# An antibody Fv against ribosome-binding factor A

The target is ribosome-binding factor A from the Parcubacteria group: MKERRRERLASFIREELPDFFKQEFDVLVNVLISILHIEITESGARTDVFVSVFPDDHKEQVAKALKMRENKAAHFLRSRLRSKYAPAVRFHVR

The starting binder is an antibody Fv: VH: QVQLVQSGAEVKKPGASVKVSCKASGYTFTDYNFVWVRQAPGQGLEWMGDLKVDPRKTFYSENFKGRVTMTRDTSTSTVYMELSSLRSEDTAVYYCARKLRTSTRVPHWGQGTLVTVSS VL: DIQMTQSPSSLSASVGDRVTITCQASQDILEFLSWYQQKPGKAPKLLIYYADSLEDGVPSRFSGSGSGQDYTLTISSLQPEDFATYYCLQSAKRPWTFGQGTKLEIK

Numbering runs sequentially along each chain. The target site combines a hydrophobic loop, including Phe25, Val27, Leu28 and Val29, with a polar stretch from Asp56 to Gln61 that leads on to the helical residues Lys64, Met68 and Arg69. Light-chain CDRs cover the hydrophobic loop and helical face, while heavy-chain CDRs meet Asp56, Asp57 and Glu60. All structures and binding effects here are predictions from modelled interfaces, with nothing measured.

## The light-chain face

The first variant has asparagine in place of light-chain Tyr50 and aspartate in place of light-chain Ser53, both in CDR-L2. It is predicted to bind more tightly and becomes the reference, the design on which subsequent variants are built and judged. Tyr50 lies against target Glu60, Gln61 and Lys64, hydrogen-bonding to Glu60. The smaller Asn50 bonds to Gln61 and makes a backbone hydrogen bond with Lys64, while Asp53 turns serine's hydrogen bond to Lys64 into a salt bridge. Charge pairing plausibly helps, despite lost contacts at target Asp57, but neither mutation is tested alone.

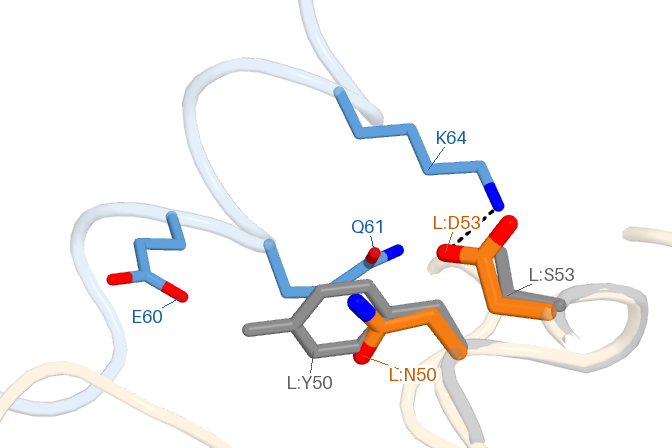
Asparagine and aspartate in place of light-chain Tyr50 and Ser53 near target Glu60, Gln61 and Lys64, with old side chains gray, new ones orange and target residues blue. Only one of the repeated predictions is pictured each time, with dashes for its possible hydrogen bonds; the text counts only contacts that most of the models share.

Glutamine in place of light-chain Leu30 (CDR-L1), with tyrosine in place of light-chain Trp96 (CDR-L3), gives a large predicted loss. Leu30 rests on target Phe25, Val27, Leu28 and Arg69. Glutamine adds hydrogen bonds along the loop but gives up Leu28 and Arg69, and Tyr96 scarcely reaches target His58, which tryptophan covers. The polar bonds seem a poor exchange for this packing.

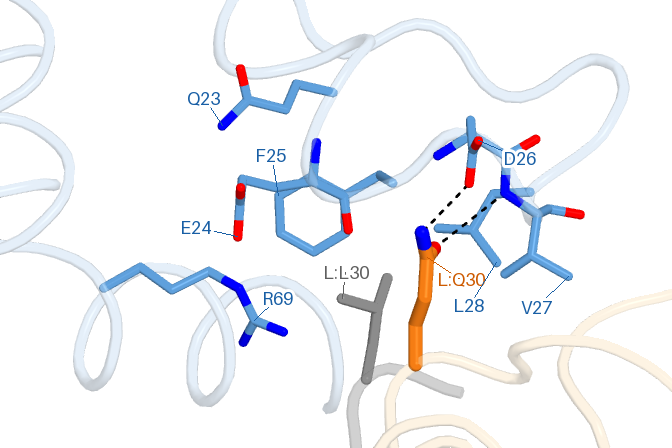
Glutamine in place of light-chain Leu30, beside target Glu24 through Leu28 and Arg69.

With leucine in place of light-chain Ile29 and glycine in place of light-chain Ser91, the modelled interface deteriorates sharply. The original residues only graze target Val27 and His58, respectively, and their replacements make no stable contact. Heavy-chain Thr102 also loses its packing against target Asp56. These small changes hardly explain the result; the mutations may disturb the shapes of CDR-L1 and CDR-L3.

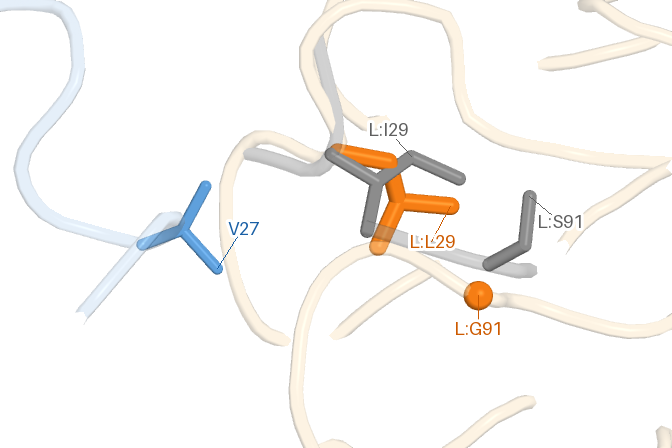
Leucine and glycine in place of light-chain Ile29 and Ser91, with target Val27.

A variant with threonine in place of heavy-chain Ser103 (CDR-H3), valine in place of light-chain Phe32 (CDR-L1) and phenylalanine in place of light-chain Asp53 is expected to be a much weaker binder. It cannot be placed reliably, so its contacts are unknown. In the reference, Ser103 makes only glancing contact, Phe32 spans target Leu28, His58, Gln61 and Val62, and Asp53 pairs with Lys64. Losing either the ring or the charge could be costly.

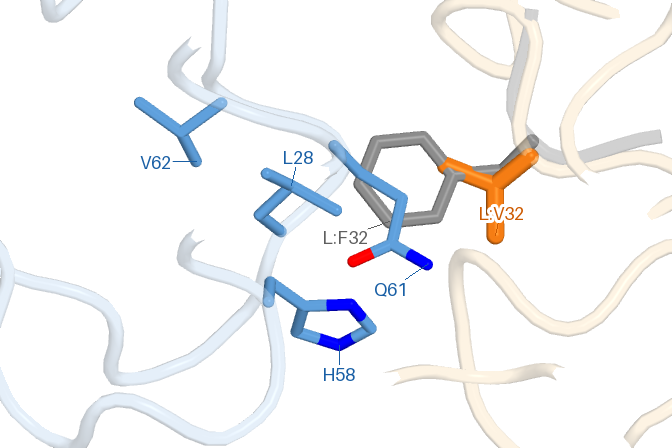
Valine in place of light-chain Phe32, with target Leu28, His58, Gln61 and Val62.

Serine in place of both light-chain Leu30 and Phe32 is predicted to impair binding severely. No dependable binding mode emerges. Both original side chains lie against target Leu28 and its surroundings, a surface that small, polar serines probably cannot cover.

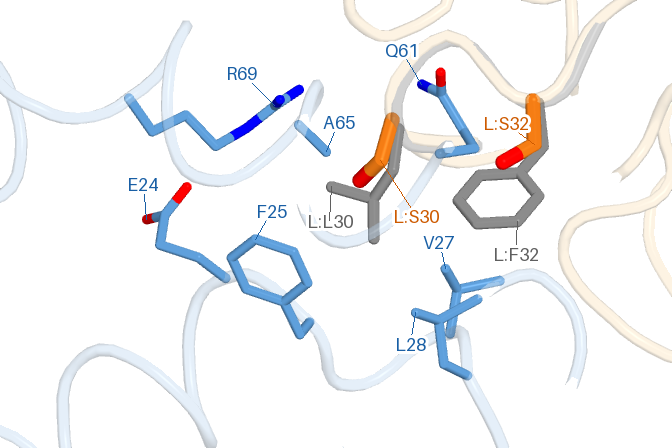
Serines in place of light-chain Leu30 and Phe32, overlaid on the reference pose near target Phe25, Val27, Leu28 and Gln61.

## CDR-H3 and the light-chain contacts around it

The next variant has glycine in place of heavy-chain Leu100, alanine in place of heavy-chain Pro107 and asparagine in place of light-chain Asp52. The modelled interface improves, and all three mutations enter the reference. Neither CDR-H3 position touches the target steadily, before or after, and in CDR-L2 the salt bridge to target Lys64 becomes a hydrogen bond. The contacts do not explain the gain, although CDR-H3 may settle differently.

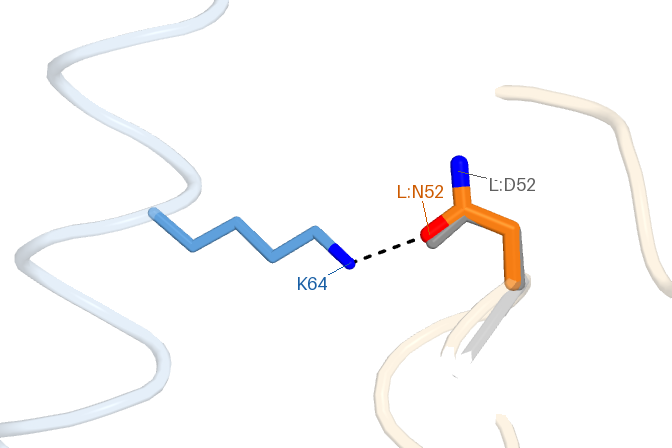
Asparagine in place of light-chain Asp52, beside target Lys64.

Asparagine in place of heavy-chain Ser103, with glutamate in place of light-chain Asp28 (CDR-L1), leaves predicted binding about the same, and the reference stands. Both original residues merely brush the target. Asn103 hydrogen-bonds to target Glu60 and the Asp57 backbone, and the longer Glu28 forms a salt bridge with Arg69, while heavy-chain Thr104 loses its packing against His58. The new polar contacts may only repay the cost of displacing water.

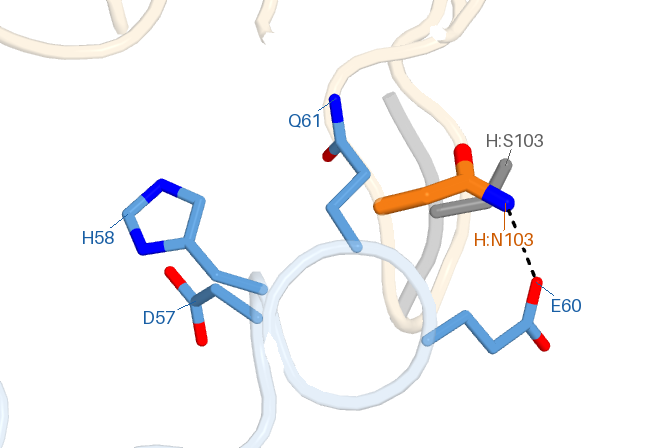
Asparagine in place of heavy-chain Ser103, among target Asp57, His58, Glu60 and Gln61.

With lysine in place of heavy-chain Thr102 (CDR-H3) and tyrosine back in place of light-chain Asn50, the variant is predicted to bind more weakly. Lys102 keeps threonine's backbone hydrogen bonds with target Lys59 and Glu60, but loses the additional bond to Glu60 and brings positive charge close to Lys59. Tyr50 bonds to Glu60 instead of Gln61. Repulsion, the reversion or both may be responsible.

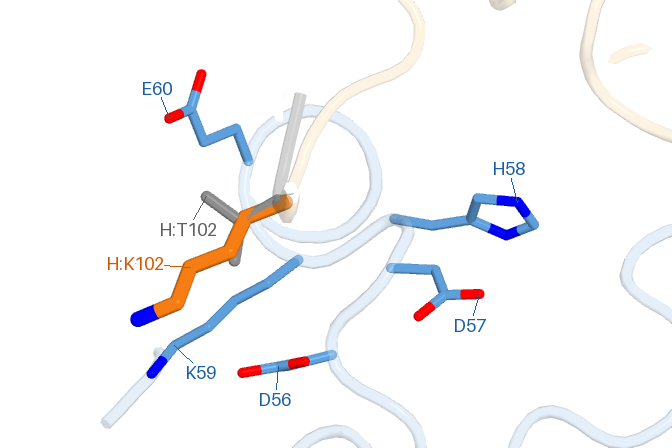
Lysine in place of heavy-chain Thr102, alongside target Asp56 through Glu60.

A large predicted loss follows leucine in place of Ile29, glutamate in place of Leu30 and methionine in place of Lys93, all light-chain mutations. The variant's position on the target is uncertain. In the reference, Ile29 hardly meets the target, but Leu30 covers Phe25, Val27 and Leu28, and Lys93 of CDR-L3 lies along Val27 and Val29. A carboxylate against this hydrophobic loop is a likely liability.

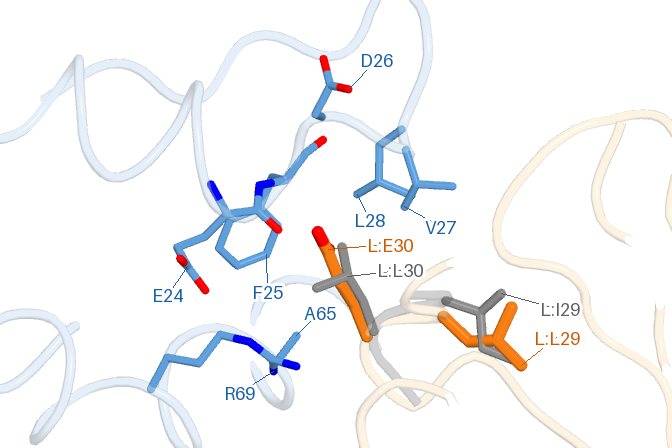
Leucine and glutamate in place of light-chain Ile29 and Leu30, overlaid on the reference pose near target Phe25, Val27 and Leu28.

Serine in place of heavy-chain Lys99, arginine in place of heavy-chain Thr102 and glutamate in place of light-chain Asp53 make essentially no predicted difference and are not kept. Ser99 drops lysine's packing and hydrogen bond with target His58. Arg102 retains the backbone bonds and gains a salt bridge to target Asp56, though it approaches the like charge of Lys59. Glu53 preserves the pairing with Lys64. Gains and losses may cancel.

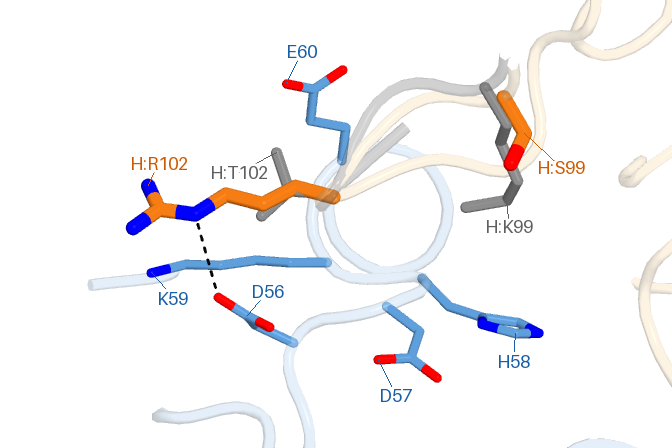
Serine and arginine in place of heavy-chain Lys99 and Thr102, with target Asp56 through Glu60.

## The helical face and its surroundings

Valine in place of light-chain Glu31 (CDR-L1), with aspartate back in place of light-chain Asn52, is predicted to improve binding, and this variant becomes the reference. Glu31 touches target Met68, makes a backbone hydrogen bond with Gln61 and pairs with Arg69. Valine gives up those polar links and nestles against Gln61, Lys64 and Met68, whose nonpolar stretches plausibly suit it. Asp52 restores its salt bridge to Lys64, so the credit cannot be assigned to either mutation alone.

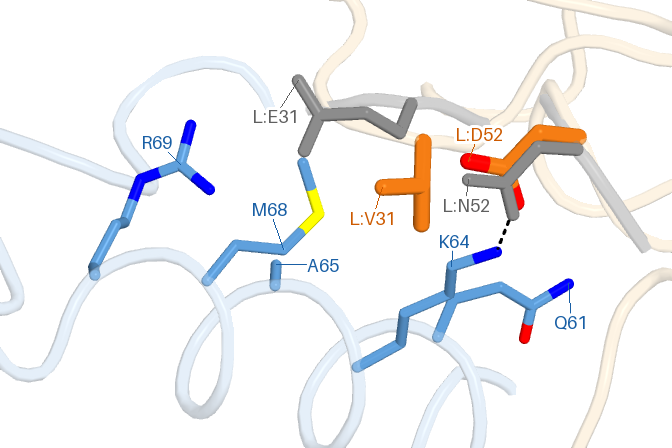
Valine and aspartate in place of light-chain Glu31 and Asn52, near target Gln61, Lys64, Met68 and Arg69.

Glycine in place of heavy-chain Ser103, with serine in place of light-chain Asp53, is expected to make a weaker binder. Gly103 keeps the backbone bond to target Asp57 but no longer rests on Glu60. Ser53 offers Lys64 a hydrogen bond instead of a salt bridge, and light-chain Asn50 stops packing against that lysine. The result fits a preference for an acid at position 53, though glycine's flexibility could also matter.

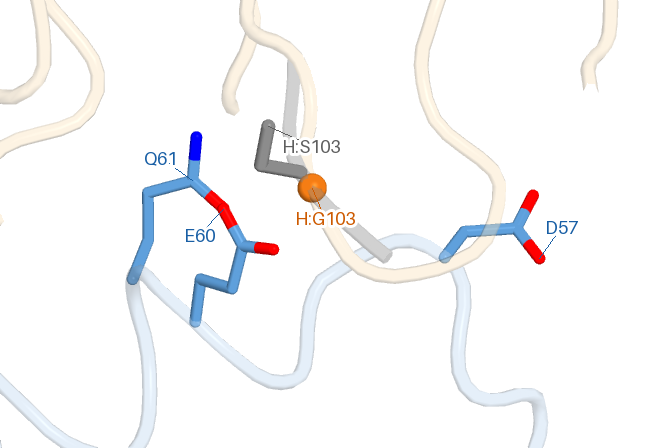
Glycine in place of heavy-chain Ser103, with target Asp57, Glu60 and Gln61.

## The hydrophobic loop

With glutamine in place of light-chain Ser91 and tryptophan in place of light-chain Lys93, the modelled interface deteriorates greatly. No trustworthy arrangement is found. Ser91 ordinarily just reaches target His58, and Lys93 lies against Val27 and Val29, so bulkier residues may crowd CDR-L3.

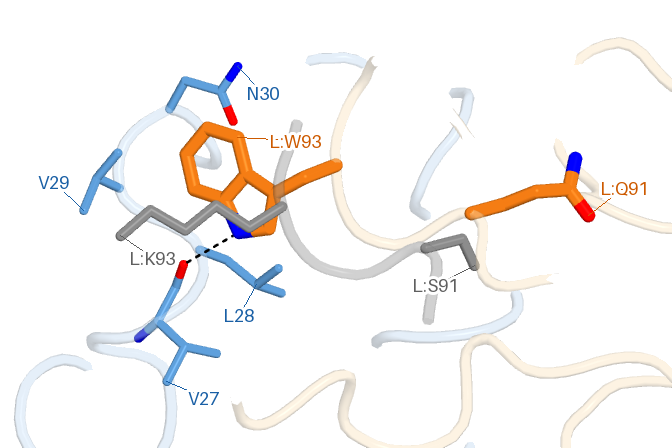
Glutamine and tryptophan in place of light-chain Ser91 and Lys93, beside target Val27 through Asn30.

Phenylalanine in place of both heavy-chain Ser103 and light-chain Leu30 produces a large predicted loss. The complex is too uncertain to assign contacts. A rigid ring may fit poorly where serine meets target Asp57 and Glu60, or where leucine meets Phe25, Val27 and Leu28.

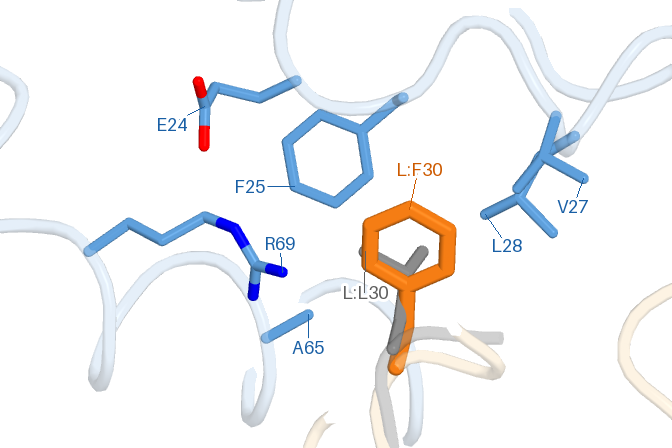
Phenylalanine in place of light-chain Leu30, near target Phe25, Val27, Leu28 and Arg69.

A variant with isoleucine in place of heavy-chain Thr102, alanine in place of heavy-chain Ser103 and tyrosine in place of light-chain Leu30 is predicted to bind far more weakly. Tyrosine keeps leucine's partners and adds target Glu24, Ala65 and Arg69, and Ala103 retains the backbone bond to Asp57. However, Ile102 loses the hydrogen bonds to Lys59 and Glu60, heavy-chain Thr104 loses those to Gln61, and heavy-chain Lys52 loses its salt bridge to Asp57. Broader light-chain packing apparently cannot offset this loosening of the heavy chain.

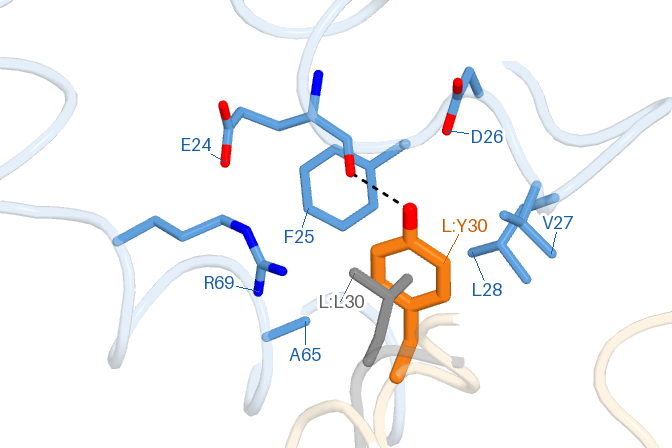
Tyrosine in place of light-chain Leu30, with target Glu24 through Leu28, Ala65 and Arg69.

## The acidic loop

Glutamate in place of heavy-chain Thr102, with serine in place of light-chain Lys93, is predicted to impair binding. Glu102 keeps the backbone bonds and pairs with target Lys59, but sits near the like charge of Asp56 and lacks threonine's additional bond to Glu60. The short Ser93 largely withdraws from Val27 and Val29. Either change could account for the loss.

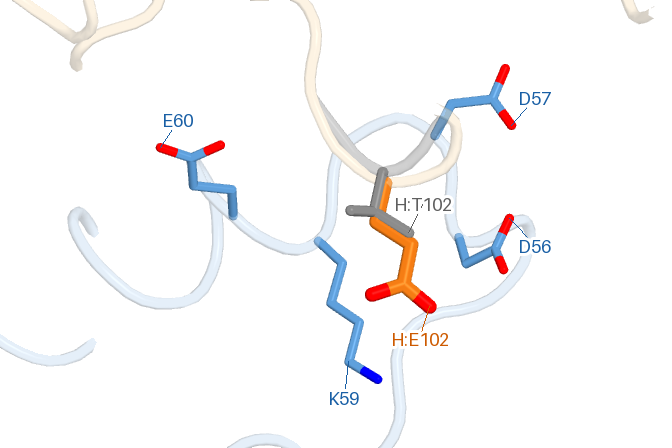
Glutamate in place of heavy-chain Thr102, among target Asp56, Asp57, Lys59 and Glu60.

Arginine in place of heavy-chain Lys52 (CDR-H2), glutamate in place of light-chain Asp28 and glycine in place of light-chain Ser91 bring a large predicted loss. Arg52 maintains the salt bridge to target Asp57, Glu28 gains one to Arg69, and position 91 still only skims His58. Target Gln61, however, loses a backbone hydrogen bond with heavy-chain Thr104 and its packing with light-chain Val31. The mutated residues' own contacts offer no explanation; an indirect effect of glycine on loop shape is possible.

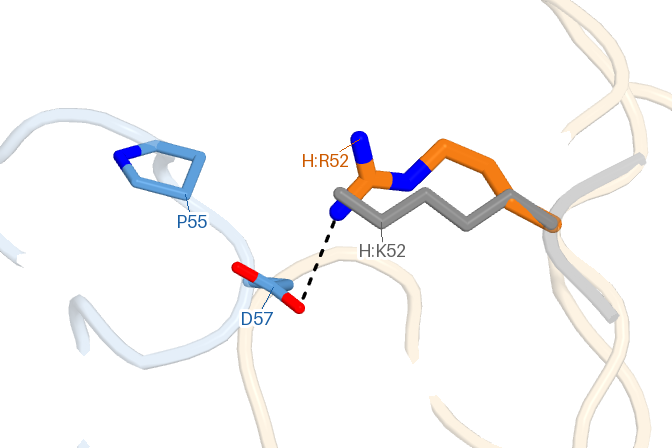
Arginine in place of heavy-chain Lys52, beside target Pro55 and Asp57.

## The whole interface

The best design overall is expected to be a much stronger binder than the starting Fv: VH: QVQLVQSGAEVKKPGASVKVSCKASGYTFTDYNFVWVRQAPGQGLEWMGDLKVDPRKTFYSENFKGRVTMTRDTSTSTVYMELSSLRSEDTAVYYCARKGRTSTRVAHWGQGTLVTVSS VL: DIQMTQSPSSLSASVGDRVTITCQASQDILVFLSWYQQKPGKAPKLLIYNADDLEDGVPSRFSGSGSGQDYTLTISSLQPEDFATYYCLQSAKRPWTFGQGTKLEIK

It differs from the start by heavy-chain Gly100 and Ala107 and light-chain Val31, Asn50 and Asp53.

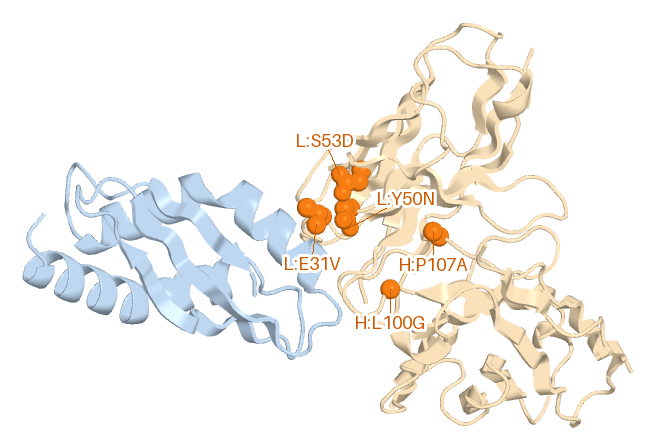
The final complex, with the target pale blue, the binder pale orange and side chains that differ from the start as orange spheres.

The predictions favor covering the target's hydrophobic loop with light-chain Leu30, aromatic Phe32 and the long side chain of Lys93. On the helical face, they favor a compact hydrophobic residue at light-chain position 31, asparagine at 50, and acids at 52 and 53 around target Lys64. In CDR-H3, they favor small polar residues at 102 to 104, preserving hydrogen bonds to target Asp57, Lys59, Glu60 and Gln61, together with small residues at 100 and 107.

They discourage polar or aromatic replacements for light-chain Leu30, shrinking Phe32, and changing Ile29 or Ser91 despite their slight contact. No variant with a charge at heavy-chain position 102 yields a predicted gain, perhaps because either sign meets a like charge in target Asp56 or Lys59. Because every variant combines mutations, these single-position preferences remain inferences.